The target is NADPH azoreductase from Porphyromonas, and the sequence used here may cover only one domain of the protein.

Target sequence: MKILAFAGSNSSNSINLKLVHHVISLLPADEIELLDLNEFEMPIYSPEREQTGYPQAAQKFLDAVKRADGIVCSLAEHNGSYSTAFKNIFDWASRINRSVFASKPMLLLATSPGPGGGKGVLSAAKGSFPFFGGNIVETFSLPNFGETFNPETGIVPTELRSELERKVALFQEKVHIS

The starting design is a minibinder of 67 residues: MKYGFKISEVFLIYLNRIKPKVEVILKSGKPIRIPESELGGMSVEEYYRELKRELREYREAEARRRR

The two are predicted to dock like this:
């Protein structure tokens, strides 16, 4: 299976990227393509800019989705919603093709340093992604990242680790059937 | 491999097709980025497949040794 993965952030030391690294290490993927959102910078979307054409980077994002059999994404939460870097890509991509995620099975994650676990951005994505070709198979929230994640062993609390492993297995099953 | 790591140190390997390179995360957490210009004539995809094959073979041999 071919997996497209990314953190929904342009931070190079993102805790969401660390979570993505851990999750894709659990998958028996034939290929893993990982996006760095810093390589997808484009003008802030406006209708006037759209009239003069679409950023090549927006098309490259759609092409990456199309190449994949499944998507693993961990969304950064900024002010209760998406990071600006992700949202701008999403807005531009949706103007080219409303089915941004191409109905690919998606494992959607979020984490935070505090107790919120990125649940606000996950709620926003669950409410909107289905209208844009989002086939969200499972979601996972990792609160208190500094205490709940160890770079060498992964998820520290047994209950959260078991939850993630089960959800990864469900996602893998959906990618295999699709 | 001339990039300062042994296959035994590898945790994760992945592709970047946008700014073409193969990326490796070592067990130490250290990232190694192998740009297209350093692939010795292979494409990014070819290098990825070869390195992934080496990692798989190493891990299979390691598993046999532990039995």
């Amino acid at each position: 299976m071919k997996i497209l993965a990314f953190a929904g952030s342009n931070s190079s030391n993102s805790i969401n990227l660390k979570l993505v690294h851990h999750v894709i290490s659990l998958l028996p993927a034939d290929e893993i393509e990982l996006l760095d959102l810093n390589e997808f910078e484009m003008p802030i979307y406006s209708p006037e800019r759209e009239q003069t054409g679409y950023p090549q980077a927006a098309q490259k994002f759609l092409d990456a989705v199309k190449r994949a059999d499944g998507i693993v994404c961990s969304l950064a939460e900024h002010n209760g919603s998406y990071s600006t870097a992700f949202k701008n890509i999403f807005d531009w991509a949706s103007r080219i093709n409303r089915s941004v995620f191409a109905s690919k099975p998606m494992l959607l994650l979020a984490t935070s340093p505090g107790p919120g676990g990125g649940k606000g951005v996950l709620s926003a994505a669950k409410g909107s992604f289905p209208f844009f070709g989002g086939n969200i198979v499972e979601t996972f929230s990792l609160p208190n990242f500094g205490e709940t994640f160890n770079p060498e062993t992964g998820i520290v609390p047994t209950e959260l680790r078991s939850e993630l492993e089960r959800k990864v297995a469900l996602f893998q099953e959906k990618v295999h059937i699709s | 491999m001339k990039y300062g790591f042994k296959i035994s140190e590898v945790f994760l390997i992945y592709l970047n097709r946008i700014k073409p390179k193969v990326e490796v995360i070592l067990k130490s957490g250290k990232p190694i980025r192998i740009p297209e210009s350093e692939l010795g004539g292979m494409s990014v995809e070819e290098y990825y497949r070869e390195l992934k094959r080496e990692l798989r073979e190493y891990r299979e041999a390691e598993a046999r040794r532990r039995r």

No binding was measured: all structures and outcomes described here are computed predictions.

The site on the target centres on a strand running from Glu31 to Leu34. To one side lies a helix bearing His21, Ile24 and Ser25, and to the other lie Glu39, Phe40, Lys60 and Arg67.

The binder's first strand pairs with the target strand through backbone hydrogen bonds from its Leu15 to target Ile32 and Leu34. Binder Phe11 and Leu12 rest on the target helix, while the binder loop from Arg17 to Lys19 covers the opposite side. Each mutant is made from, and compared with, the best design so far, called the current lead.

## Mutant 1: N16L

The predicted effect of N16L on binding, judged against the starting design, is a reduction. Asn16, on the binder's first strand, hydrogen bonds to target Glu39. Leucine is similar in size, but its side chain cannot form that bond, and the model no longer places the binder with confidence. Losing a polar contact without a useful replacement is a plausible cause, and the starting design remains the current lead.

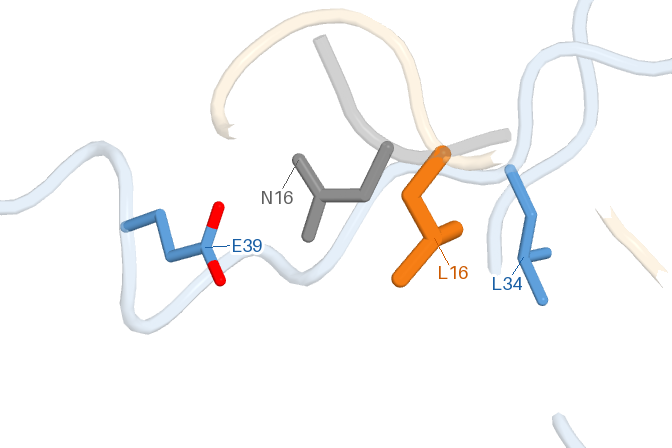
N16L near target Leu34 and Glu39, with the old side chain in gray, the new one in orange and target residues in blue. Dashes in these pictures mark polar contacts in a single prediction; the description keeps to bonds found in a majority of the models.

## Mutant 2: N16I

Per the model, N16I probably impairs recognition of the target. Isoleucine also gives up the hydrogen bond to target Glu39, and the binder's position again becomes uncertain. Side chains that branch close to the backbone generally suit strands, but that preference does not seem to be enough here. The mutation is dropped.

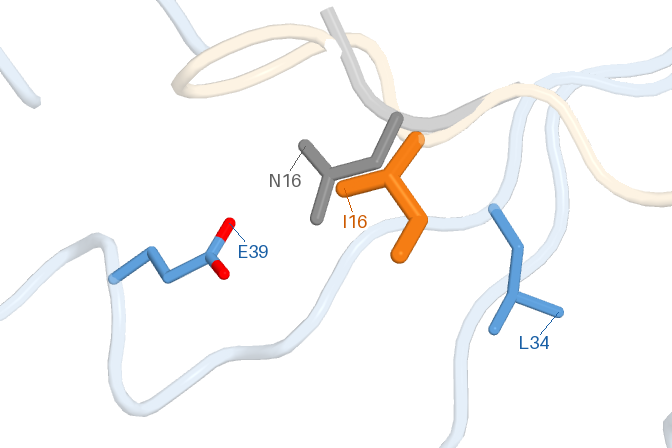
N16I, laid onto the earlier design's pose, with target Leu34 and Glu39.

## Mutant 3: F11Y+K21L

Scoring of F11Y+K21L against the target places it above the current lead in predicted binding. On the binder's first strand, Tyr11 lies against target Ser25 as phenylalanine did and adds a hydrogen bond to it, as suits a ring that now carries a hydroxyl. On the second strand, Leu21 gives up the salt bridge that lysine made with target Glu39 and finds no lasting contact of its own.

Elsewhere, binder Ile18 gains contact with target Glu39, and binder Ile25 loses contact with target His21. The new hydrogen bond is an appealing explanation, but neither mutation is tested alone, so the credit belongs to the pair. Both are carried forward.

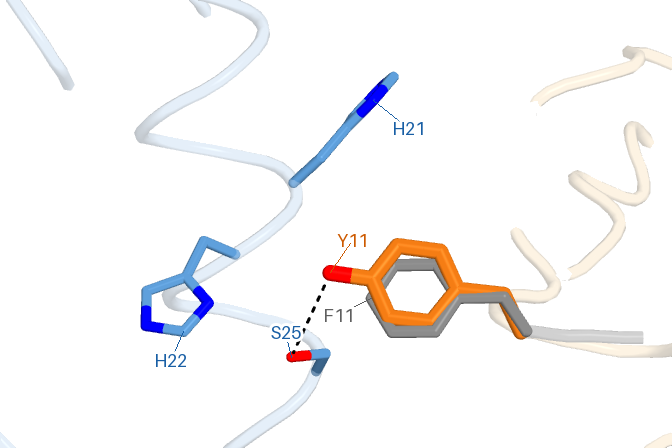
F11Y with target His21, His22 and Ser25.

## Mutant 4: I18V

Judged against the current lead, the computed effect of I18V on binding is a reduction. From the binder loop, Ile18 touches target Glu39, Phe40 and Lys60. Valine, one carbon smaller, keeps the first two contacts but falls short of Lys60. The hydrocarbon stem of a lysine offers useful packing surface, so this loss may account for the result. The current lead keeps Ile18.

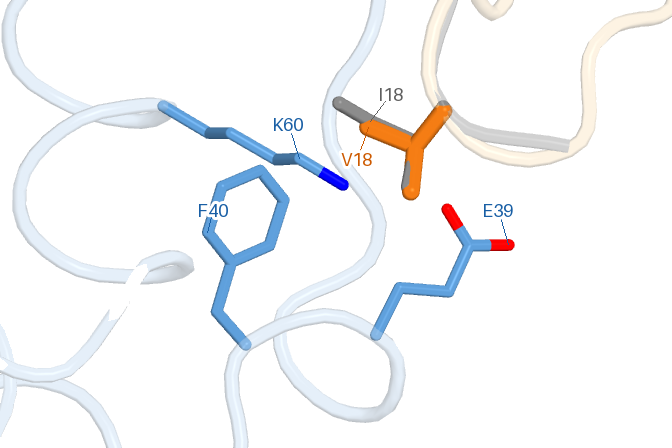
I18V with target Glu39, Phe40 and Lys60.

## Mutant 5: I18F

According to the model, I18F probably impairs recognition of the target severely. Where isoleucine fits against target Glu39, Phe40 and Lys60, phenylalanine yields no reliable bound arrangement. An aromatic ring can be a good partner for another ring, but this one may be too large and rigid for the space. It is not kept.

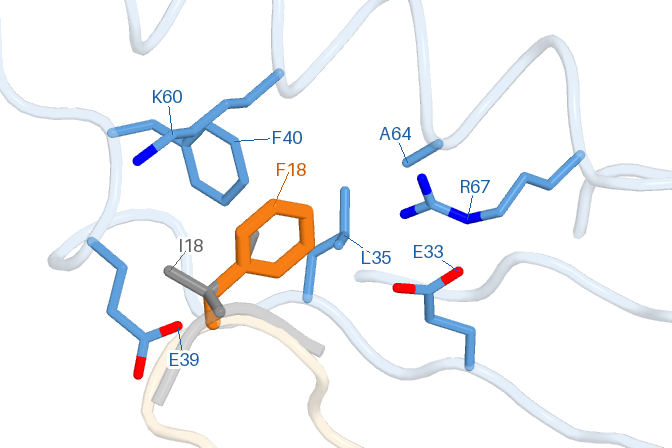
I18F among target residues including Leu35, Glu39, Phe40 and Lys60.

## Mutant 6: N16D

Predicted binding places N16D below the current lead. Aspartate has nearly the shape of asparagine, but it replaces the amide that hydrogen bonds to target Glu39 with a negative charge. The model cannot settle on a complex, and repulsion between the two carboxylates is a reasonable inference. Binder Asn16 stays.

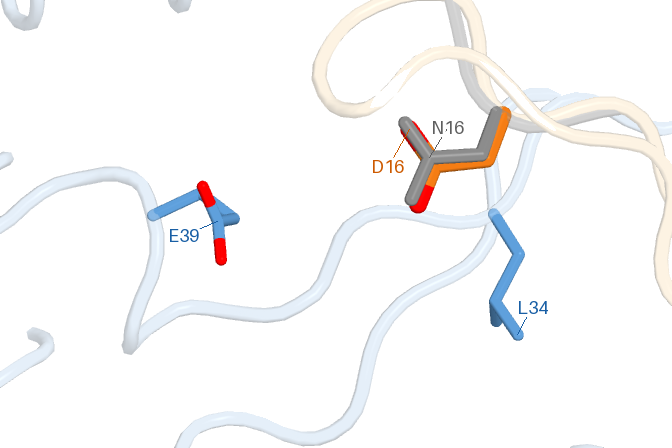
N16D with target Leu34 and Glu39.

## Mutant 7: I18Q

The expected effect of I18Q is weaker binding than in the current lead. Glutamine brings a flexible, polar side chain to the spot where isoleucine meets target Glu39, Phe40 and Lys60, and the binder's placement becomes doubtful. This patch probably prefers a nonpolar partner, since burying an amide is costly unless it finds hydrogen bonds. The mutation is set aside.

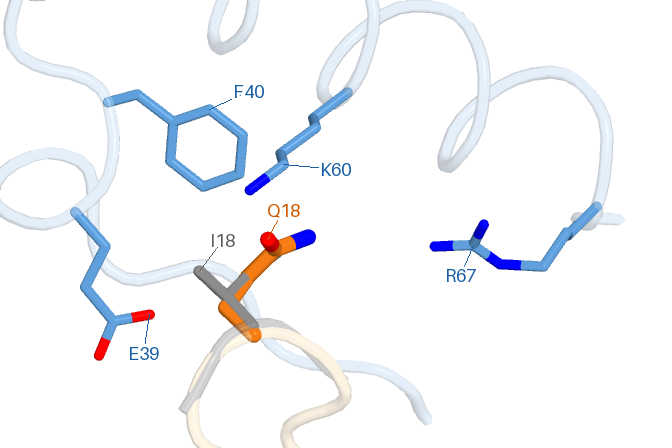
I18Q with target Glu39, Phe40, Lys60 and Arg67.

## Mutant 8: N16M

Per the model, N16M probably enhances recognition of the target. The hydrogen bond to target Glu39 disappears, and binder Met16 settles against target Leu34 and Asp36. Other contacts form as well: binder Tyr14 hydrogen bonds to target His21, binder Leu15 touches target Glu33, and binder Ile25 returns to target His21.

Hydrophobicity alone is an unlikely explanation, because leucine and isoleucine fared poorly here, albeit in the starting design. Methionine is longer and unbranched, and may reach a surface that those residues and the short, charged aspartate cannot use. N16M joins the current lead.

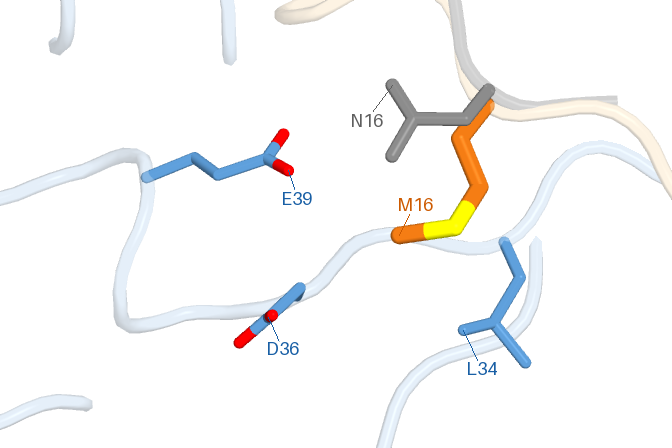
N16M with target Leu34, Asp36 and Glu39.

## Mutant 9: I18V

Scoring of I18V, now made alongside binder Met16, places it far above the current lead in predicted binding. This time valine keeps target Phe40 and Lys60 and releases Glu39, which gains a hydrogen bond involving the backbone with binder Lys19. Binder Tyr14 adds contact with target Ile24, and Arg33, on the binder's third strand, forms a salt bridge with target Asp36. The contacts of binder Leu15 with target Glu33 and binder Lys52 with target Asp30 are lost.

Mutant 4 carried the same mutation, and the two backgrounds differ only at position 16. With methionine there, the smaller valine may let the loop seat differently. A rejected mutation can therefore merit another test once a neighbour has changed. Val18 is carried forward.

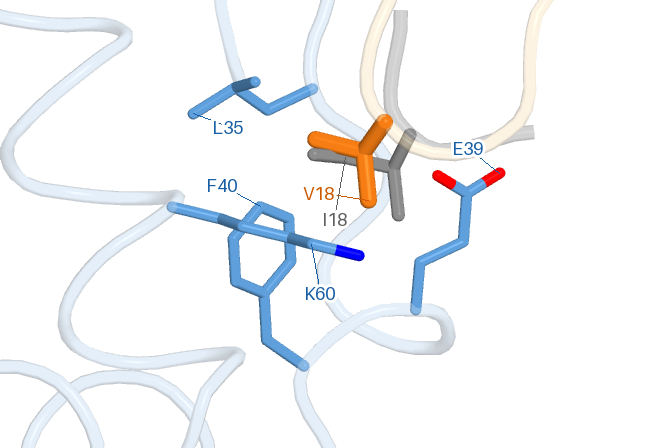
I18V with target Leu35, Glu39, Phe40 and Lys60.

## Mutant 10: R17I+Y48W

The modelled effect of R17I+Y48W on binding, judged against the current lead, is a large reduction. Arg17, in the binder loop, forms salt bridges with target Glu31 and Glu33, although it also sits near the like charge of target Arg67. Tyr48, on the binder's first helix, leans on target Glu31 and hydrogen bonds to the backbone of target Ile32.

The pair removes both the charge and the hydroxyl, and no convincing complex emerges. This mutant alone cannot show how the damage divides between them, and neither mutation is kept.

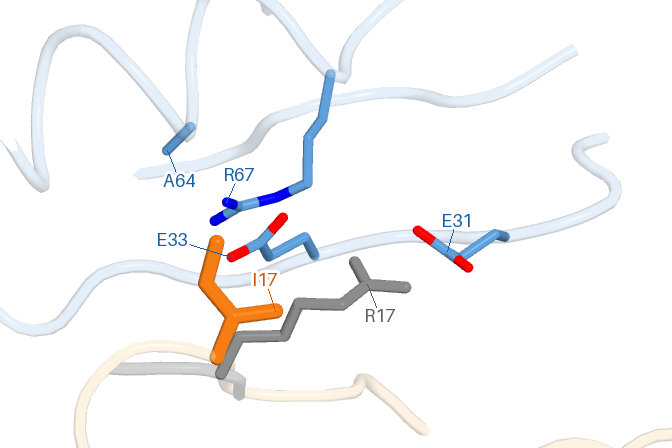
R17I, laid onto the earlier design's pose, with target Glu31, Glu33, Ala64 and Arg67.

## Mutant 11: R17A

The model suggests that R17A probably impairs recognition of the target. Binder Ala17 makes a backbone-to-backbone hydrogen bond with target Leu34, touches target Leu35 and has a backbone hydrogen bond with target Arg67. However, both salt bridges vanish, binder Val18 loses target Lys60, and binder Lys19 loses its hydrogen bond to target Glu39. Pairing with two glutamates appears to outweigh the cost of one nearby positive charge, and binder Arg17 stays.

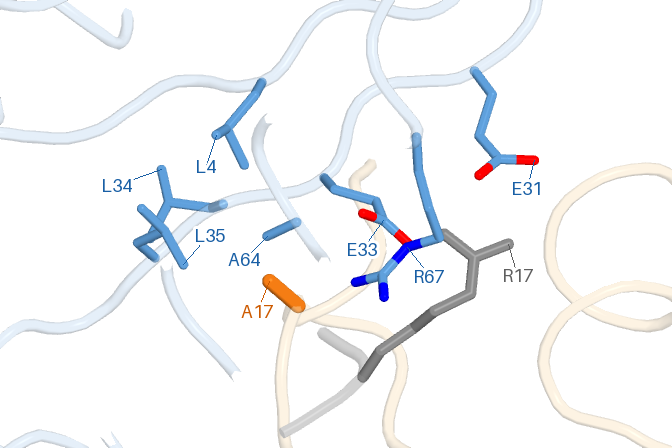
R17A among target residues including Glu31, Glu33, Leu34, Leu35 and Arg67.

## Mutant 12: Y48W

On its own, Y48W ranks far below the current lead in computed binding. The binder again has no dependable placement, so this mutation could suffice to explain mutant 10. Tryptophan is bulkier than tyrosine and holds its hydrogen bond donor in a different place. It probably cannot both rest on target Glu31 and reach the backbone of target Ile32. Binder Tyr48 is retained.

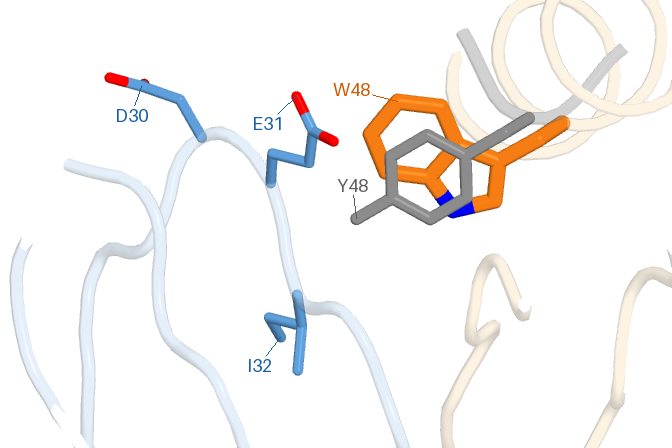
Y48W with target Asp30, Glu31 and Ile32.

## Mutant 13: R33K

Relative to the current lead, the predicted effect of R33K on binding is a large reduction. Lysine preserves the positive charge, yet it loses the salt bridge to target Asp36 and makes no persistent contact with the target. Binder Val18 picks up target Glu39, apparently without compensating. Arginine's longer reach and broad, forked tip may be what this bridge requires, and the current lead keeps it.

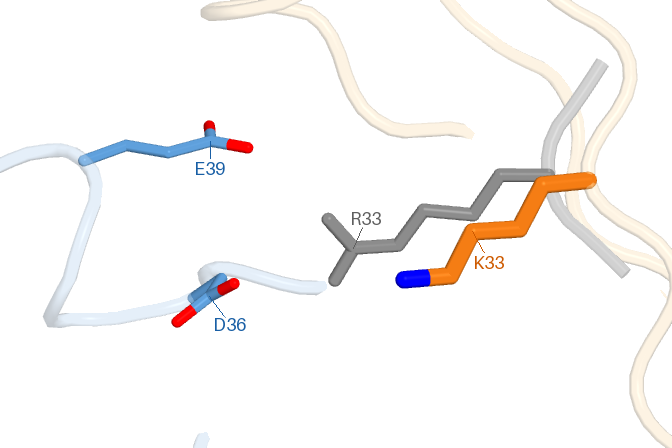
R33K with target Asp36 and Glu39.

## Mutant 14: V18F

Per the model, V18F probably impairs recognition of the target greatly. Binder Phe18 keeps target Phe40 and Lys60 and adds Leu35, while binder Lys19 exchanges its backbone hydrogen bond for salt bridges with target Asp36 and Glu39. Along the first strand, binder Leu12 loses target His21 and binder Leu15 loses target Glu31.

These mixed changes do not readily explain so large a drop. The ring may push the strand out of its best fit, which would agree with the poor showing of phenylalanine in mutant 5. Binder Val18 stays.

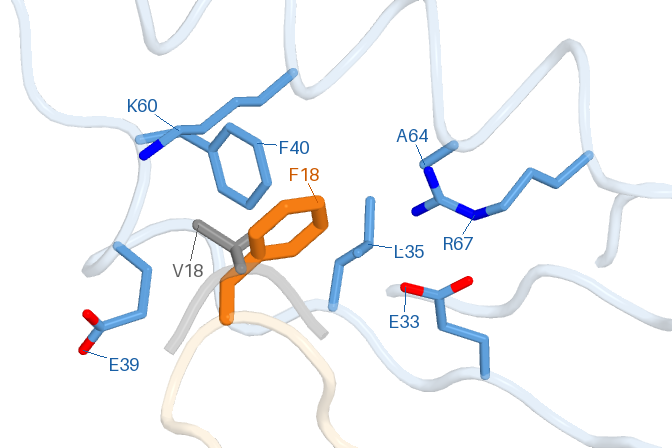
V18F among target residues including Leu35, Glu39, Phe40 and Lys60.

## Mutant 15: L15E

Scoring of L15E against the target puts its expected binding far below that of the current lead. Binder Leu15 sits at the centre of the strand pairing, with its backbone bonded to target Ile32 and Leu34 and its side chain against target Glu31. With glutamate, the model finds no trustworthy docking. A negative charge beside this acidic strand probably disrupts the pairing, and the mutation is discarded.

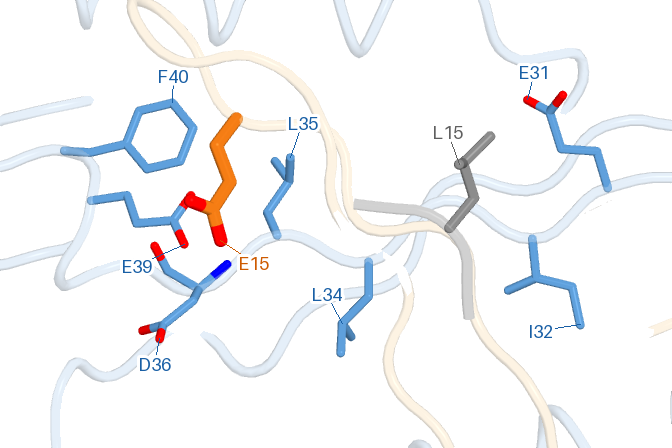
L15E, laid onto the earlier design's pose, with target residues including Glu31, Ile32 and Leu34.

## Mutant 16: K19P

The predicted effect of K19P on binding, judged against the current lead, is an improvement. In the binder loop, Pro19 stays against target Glu39 but lacks the backbone hydrogen bond that lysine made. No new contact explains the gain. Proline restricts the backbone and may hold the loop in a shape that suits the target. The mutation is carried forward.

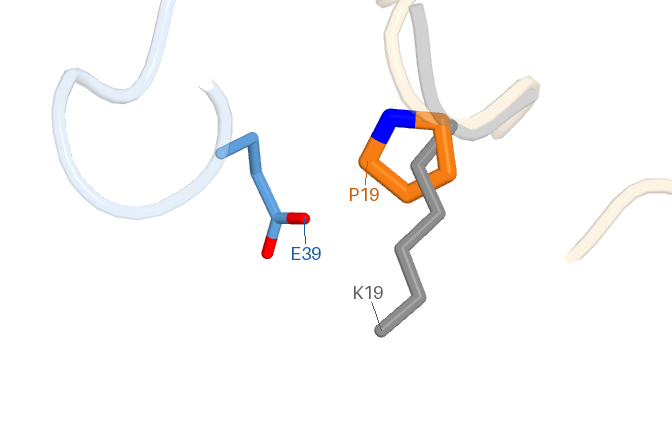
K19P with target Glu39.

## The resulting design

The best design overall carries F11Y+N16M+I18V+K19P+K21L. It is predicted to bind far better than the starting design, and its interface is modelled with confidence.

Final sequence: MKYGFKISEVYLIYLMRVPPLVEVILKSGKPIRIPESELGGMSVEEYYRELKRELREYREAEARRRR

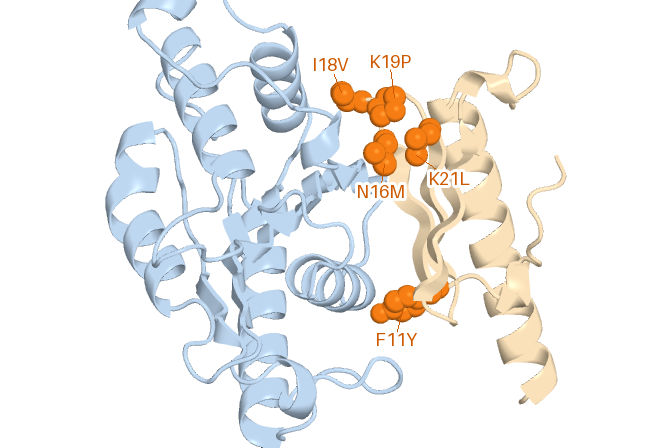
The whole final complex, with the target in pale blue, the binder in pale orange and the side chains that differ from the start as orange spheres.

## What this target wants from a binder

The predictions favor a binder strand paired with target Ile32 and Leu34, with leucine at binder position 15. Binder Tyr11, Leu12 and Tyr14 cover the target helix, the tyrosines adding hydrogen bonds to target Ser25 and His21, although Tyr11 was only tested together with Leu21. At binder position 16, flexible methionine is preferred against target Leu34. With it in place, position 18 does best with a small valine against target Phe40 and Lys60, followed by proline at 19.

Around this core, the predictions favor binder Arg17 facing target Glu31 and Glu33, binder Arg33 facing target Asp36, and binder Tyr48 bonded to the backbone of target Ile32. In the binder, they argue against acidic residues at 15 or 16, branched hydrophobic residues at 16, phenylalanine or glutamine at 18, and removal of the charge at 17. Even the seemingly conservative R33K and Y48W are predicted to weaken binding greatly.